# Swaps in a minibinder against a Kunitz domain protein

The target is a BPTI/Kunitz inhibitor domain-containing protein from Rhabditomorpha, possibly just one domain of it.

Target: MDGPAFTCPLPEGSGSQMIYRNKSQITFCKTESNDVCPIDYECIQALSPPYDENTPDGVCCPTRETSCAMPIADHKNDGGRLRRWGFNGHRCVAFSWNPERPSTANNFKTKLHCEYSCINDLGFL

Starting binder: HIRHYTRAELREIHRRYMEEDNYYGFVRVVVQSGNPEVGEIALELLRDSLAAARAALAADPGDLDARDRVDNLETAIDFVQRFIAAQ

Backbone model:
């Protein structure tokens, strides 16, 4: 298993759809400098970063606040089979997700993940 | 500032939150205590609830509520473990 795995954190799978691209090219970043990601994005390190500090070790992912503000991509009428959770501005609600269809980062595996990310009240974790 | 709960107090808090499926609220009590001993007792209580939820799911694999309970309890345990490790 060679090289870093580049994906954005929760929800699983939607990271590749949410990775920032400039003219269809992924913008790779260095987590130590975090100087290439656009506003509302942050550099997220690969699970197995390279040993060479001069090599990019991450990709640009939406910030937590940006993810919580994105539309919920409810696929209940478009083949959605997976139960996911998203923030609707007030609370975390369940929806039906089809990972083969366009999605947003407002998509969490569990209600607790959604609440942790979007209610912003635990302080520590 | 460290807060202390007896085992009996924490068991009652846990029971109340689990009755409402309020995993976030229970984890918040534990984290806000600043006390890893409270975290360890909470793990015992959460693991007992997880075992019950897993049994319910095994008895009825189509029970979406049991699946949600399993998923949230596994997540809550992970969060409490991270809290303890950070102390």
């Amino acid at each position: 298993m060679d090289g870093p795995a580049f994906t954005c954190p929760l929800p699983e799978g939607s990271g590749s759809q949410m990775i920032y691209r400039n003219k269809s090219q992924i913008t790779f970043c260095k987590t130590e400098s975090n100087d290439v990601c656009p506003i509302d994005y942050e550099c997220i390190q690969a699970l197995s970063p390279p040993y060479d500090e001069n090599t990019p070790d991450g990709v640009c992912c939406p910030t937590r606040e940006t993810s919580c503000a994105m539309p919920i991509a409810d696929h209940k009428n478009d083949g959605g089979r997976l139960r996911r959770w998203g923030f609707n501005g007030h609370r975390c609600v369940a929806f039906s997700w089809n990972p083969e269809r366009p999605s947003t980062a407002n998509n969490f595996k569990t209600k607790l993940h959604c609440e942790y990310s979007c209610i912003n009240d635990l302080g520590f974790l | 500032h460290i807060r202390h709960y007896t085992r009996a107090e924490l068991r009652e808090i846990h029971r109340r939150y689990m009755e409402e499926d309020n995993y976030y609220g229970f984890v918040r009590v534990v984290v806000q205590s600043g006390n890893p001993e409270v975290g360890e007792i909470a793990l015992e209580l959460l693991r007992d609830s997880l075992a019950a939820a897993r049994a319910a799911l095994a008895a009825d694999p189509g029970d979406l509520d049991a699946r949600d309970r399993v998923d949230n309890l596994e997540t809550a345990i992970d969060f409490v473990q991270r809290f303890i490790a950070a102390q």

All structures and binding outcomes here are computed predictions, and none has been measured.

1. In the binder, Y24 on helix 2 rests against target L112, E115 and L122, while N72 on helix 4 hydrogen-bonds to the target's L112 backbone. What does Y24P/N72D do? The design is predicted to bind far worse than the start and cannot be placed reliably on the target. Proline, which disrupts helices, is the likely cause, though this pair alone cannot show that.

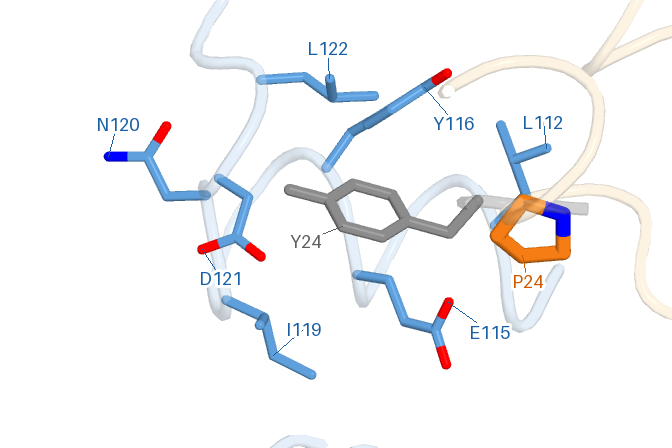
Y24P near target L112, E115 and L122, with the old side chain gray, the new one orange and target residues blue. Throughout, dashed lines are the polar contacts of just the one model drawn; the text follows the consensus of the predictions, so the two can differ.

2. How does Y24F alone fare, taking the hydroxyl off that tyrosine? It is a poorer predicted binder, so the starting design stays. F24 keeps target L112 and L122 but trades E115 for N120, and binder R28 loses its salt bridge to target D121. These shifts suggest that the plain ring seats helix 2 less well.

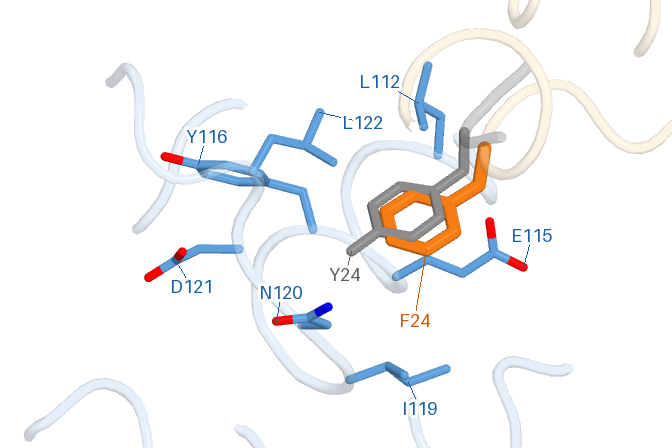
Y24F with target L112, E115, N120 and L122.

3. What about N72D alone, at the binder's hydrogen bond to the target's L112 backbone? It is predicted to bind better and becomes the best design so far. D72 bonds to the backbone of target K111 as well as L112, and binder R82 gains a salt bridge to target E12. A carboxylate suits the exposed NH groups at the start of a helix, which may explain the gain.

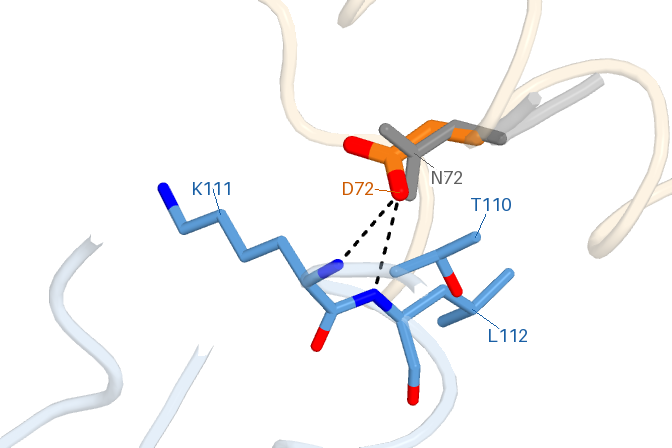
N72D with target T110, K111 and L112.

4. On binder helix 4, D78 lies near the like-charged target E12, and F79 contacts target L112, H113, Y116, L122 and F124. What follows from D78E/F79L? Predicted binding is about the same, and the swaps are not kept. E78 has no lasting contact, L79 meets target L112, Y116 and L125, and the salt bridge to E12 goes. Relief of repulsion may offset the lost contacts.

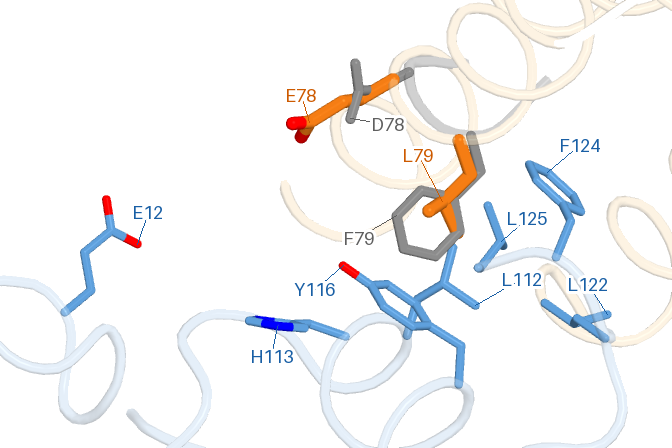
D78E/F79L with target E12, L112, Y116, F124 and L125.

5. On binder helix 2, Y24 now touches target L112, E115, Y116 and L122, and R28 touches L122. How does Y24L/R28Q compare? The pair is predicted to be advantageous and is carried forward. L24 sits against target L112, E115, Y116 and N120, while Q28 keeps L122 and hydrogen-bonds to N120. A better-fitting leucine or the new bond could be responsible, but neither swap is tested alone.

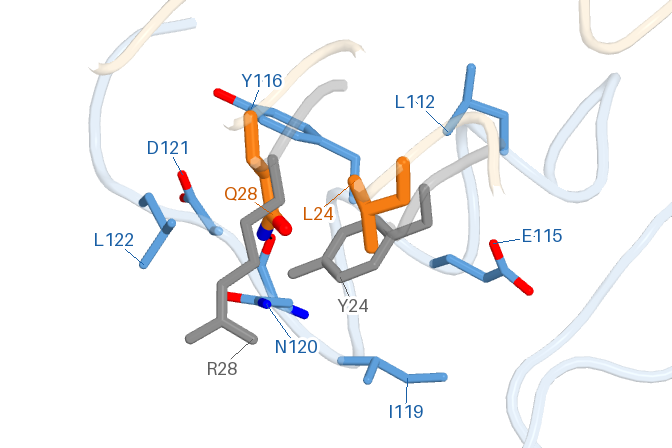
Y24L/R28Q with target L112, E115, Y116, N120 and L122.

6. Binder Q32, on helix 2, has no stable contact with the target. What does Q32R change? Predicted binding hardly moves, and Q32 stays. Arginine finds no partner either, so the position probably contributes little.

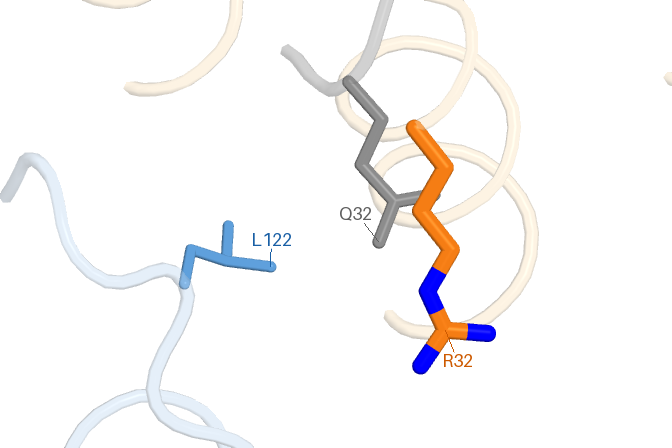
Q32R near target L122.

7. Binder Y17 on helix 1 has no regular target contact, while Q28 bonds to target N120 and touches L122. What is the effect of Y17H/Q28R? The pair is predicted to be tolerated but is not adopted. H17 stays clear of the target, and R28 keeps only L122. The N120 bond thus seems dispensable, which points tentatively to L24 as the source of design 5's gain.

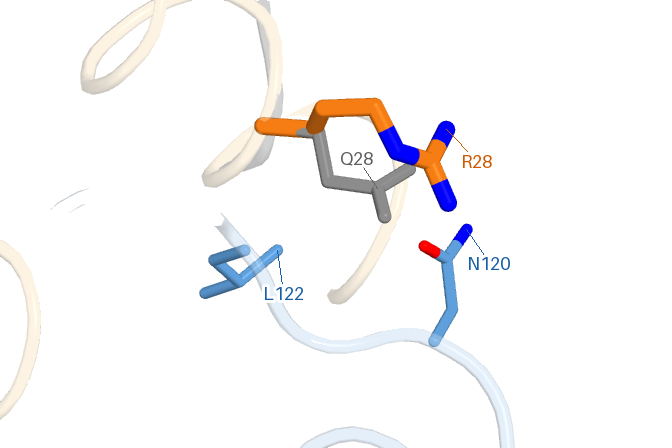
Q28R with target N120 and L122.

8. Binder D71, on helix 4, leans on T110 in a target loop. How does D71N fare? It is predicted to bind about as well, and D71 is retained. The similarly sized asparagine still meets T110, suggesting that this contact needs no charge.

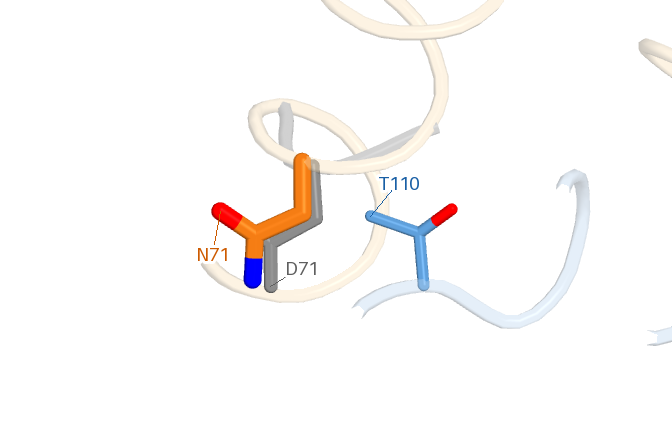
D71N with target T110.

9. On binder helix 4, D68 forms a salt bridge with R83 and touches W85, both in target strands. What happens with D68N? The design is a far poorer predicted binder and is dropped. N68 loses the salt bridge and only grazes W85. Since the shape is nearly unchanged, the negative charge is probably what matters.

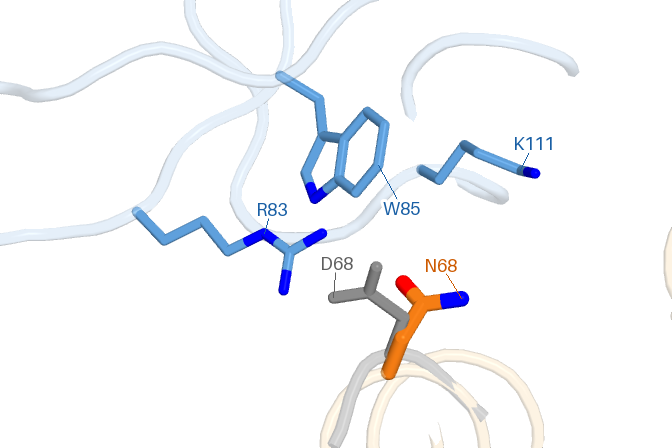
D68N with target R83, W85 and K111.

10. Binder D72 bonds to the target backbone at K111 and L112 and also presses against L112. What does the reversal D72N do? Predicted binding is essentially unchanged, and D72 remains. Asparagine now keeps the same backbone bonds, so the gain in design 3 may reflect those bonds more than the charge itself.

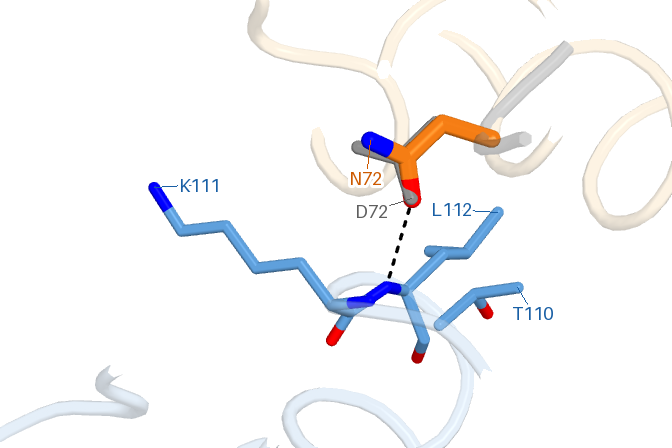
D72N with target T110, K111 and L112.

11. Binder F83, on helix 4, lies against F124 in a target loop. How does F83Y compare? The swap is predicted to be tolerated, without displacing the best design so far. Y83 holds the same contact, so the ring seems to do the work and the hydroxyl to add little.

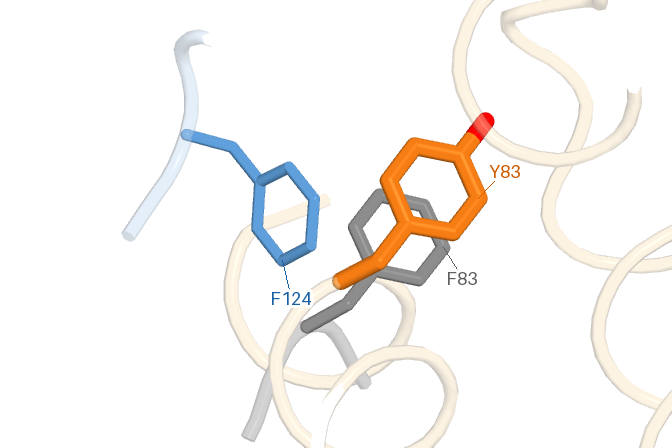
F83Y with target F124.

12. What does D71P do to the binder's contact with target T110? This swap is predicted to be severely damaging and is discarded. P71 scarcely reaches T110, binder D68 and D72 lose their packing against target W85 and L112, and binder R67 nears the like-charged target R83. Proline probably distorts this stretch of helix 4.

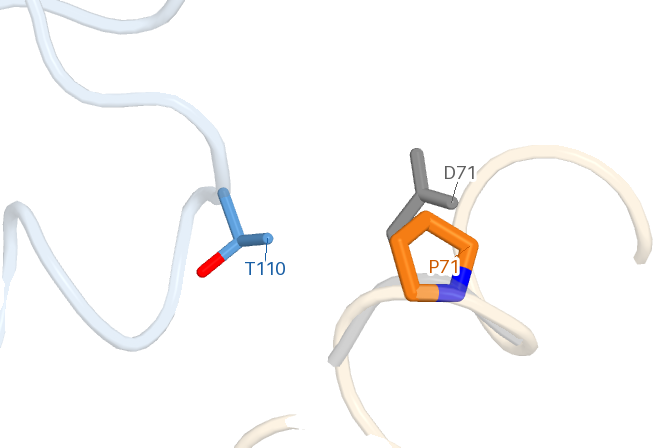
D71P with target T110.

13. Binder T75, on helix 4, hydrogen-bonds to target T110 and nestles against T110 and L112. What comes of T75V? Predicted binding stays level, and T75 is kept. Valine cannot make the bond, but it preserves the packing and adds target H113, which binder F79 gives up. A small branched shape appears to be enough.

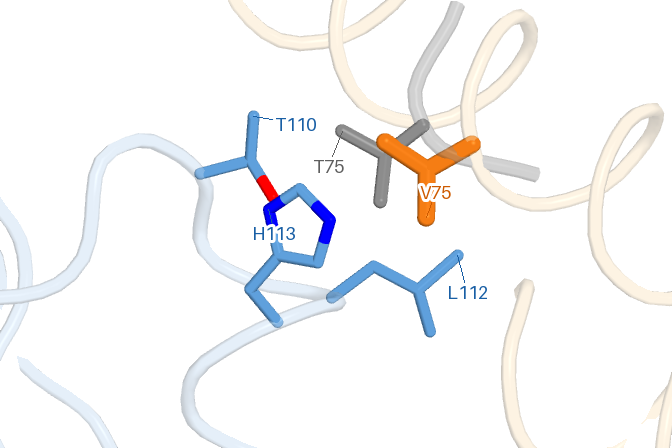
T75V with target T110, L112 and H113.

14. Binder F79 now contacts target L112, H113, Y116 and L125. How does F79I fare? It is a better predicted binder and becomes the best design so far. I79 gives up H113 but adds target L122 and F124, while binder V27 gains L122 and binder R82 gains F124. Isoleucine may let the target's nonpolar loop settle closer. Leucine brought no gain alongside D78E in design 4, so the exact shape may count.

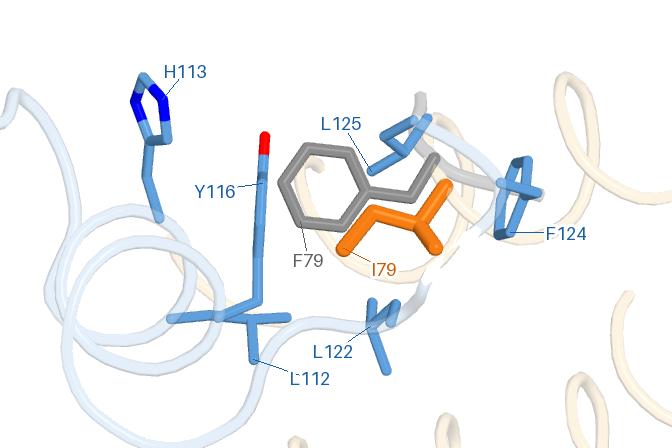
F79I with target L112, Y116, L122, F124 and L125.

15. On binder helix 4, D71 touches target T110, and R82 lies along target F124 and L125. What does D71Y/R82A do? The design is predicted to bind much worse and is set aside. Y71 still meets T110, but A82 loses hold of the target, and binder V27 and V31 come off target L122 and F124. Either bulk at 71 or lost packing at 82 could be to blame.

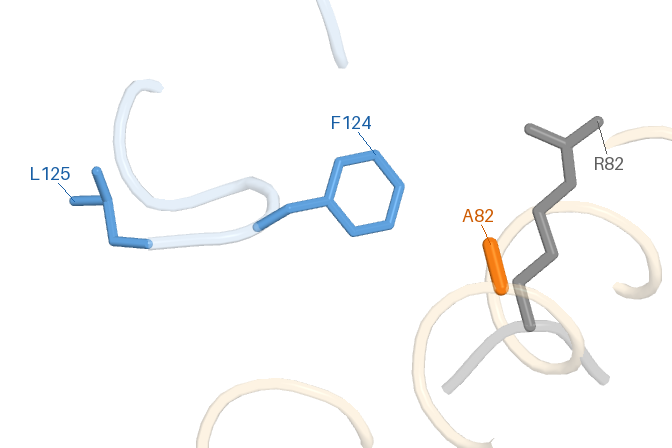
R82A with target F124 and L125.

16. What about D71K, at the same binder position beside target T110? Predicted binding falls sharply, so D71 stays. K71 still touches T110, and binder D68 loses target W85, but that loss also occurs in the neutral design 10. The contacts leave the drop unexplained, though lysine may be repelled by nearby target R83 and K109.

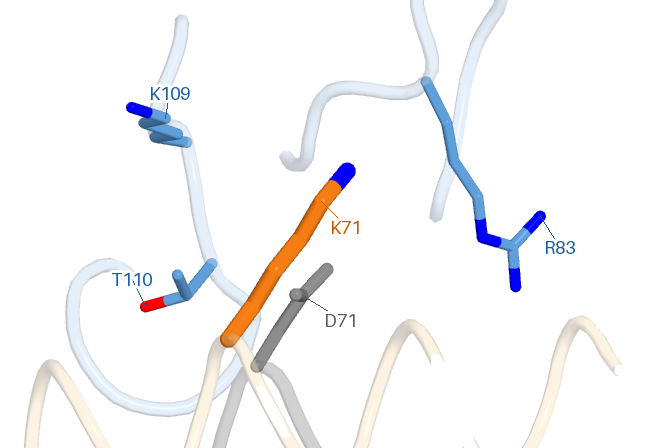
D71K with target R83, K109 and T110.

17. Binder L64, on helix 4, only brushes target R83. How does L64D compare? It is predicted to bind much the same and is not taken up. D64 forms no salt bridge and likewise just skims R83, probably sitting too far out to benefit from its charge.

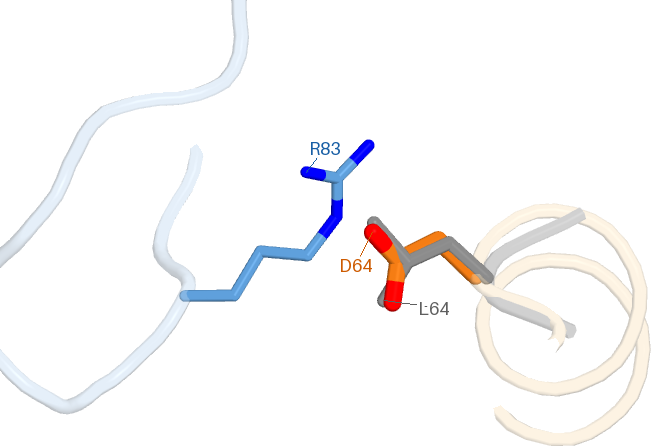
L64D with target R83.

18. With I79 in place, what does D71N do at the contact with target T110? The swap is again predicted to be tolerated, and D71 is kept. N71 holds T110, although binder D68 loses target W85. A small polar residue seems sufficient here, whether neutral or acidic.

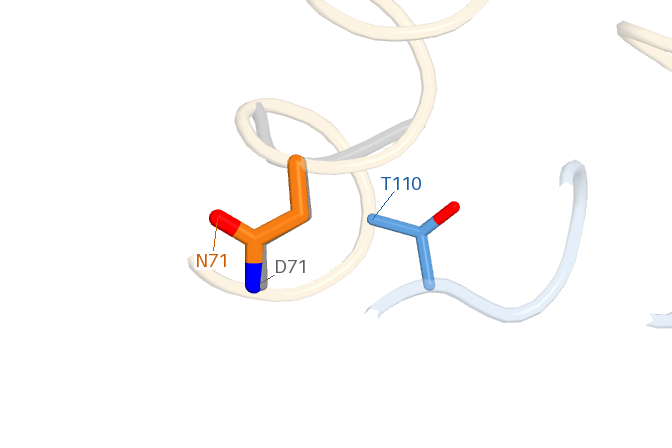
D71N with target T110.

The best design overall is design 14, which carries Y24L/R28Q/N72D/F79I. It is predicted to bind far better than the start, with a confidently modelled interface.

Final binder: HIRHYTRAELREIHRRYMEEDNYLGFVQVVVQSGNPEVGEIALELLRDSLAAARAALAADPGDLDARDRVDDLETAIDIVQRFIAAQ

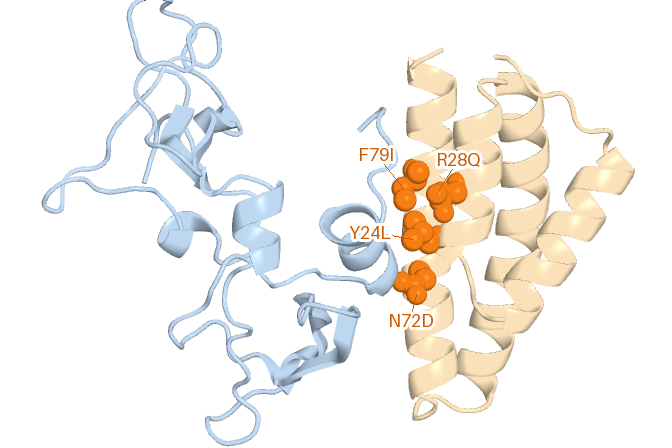
The final complex, with the target pale blue, the binder pale orange and the side chains that differ from the start as orange spheres.

The predictions favor a binder that covers target L112, Y116, L122, F124 and L125 with nonpolar side chains from helices 2 and 4. Isoleucine is preferred at binder position 79, and leucine probably at 24, supported by Y23, V27, V31, the long side chain of R82 and an aromatic ring at 83.

At the polar end, they favor aspartate at binder position 68 to pair with target R83, and aspartate or asparagine at 72 to bond with the target's K111 and L112 backbone. Beside target T110, binder position 71 suits aspartate or asparagine, and 75 suits threonine or valine. Binder positions 17, 28, 32 and 64 appear more forgiving.

The predictions argue against removing the charge at binder position 68, placing proline or lysine at 71, or using phenylalanine at 24. Proline at 24, tyrosine at 71 and alanine at 82 are also suspect, although each is seen only as part of a pair.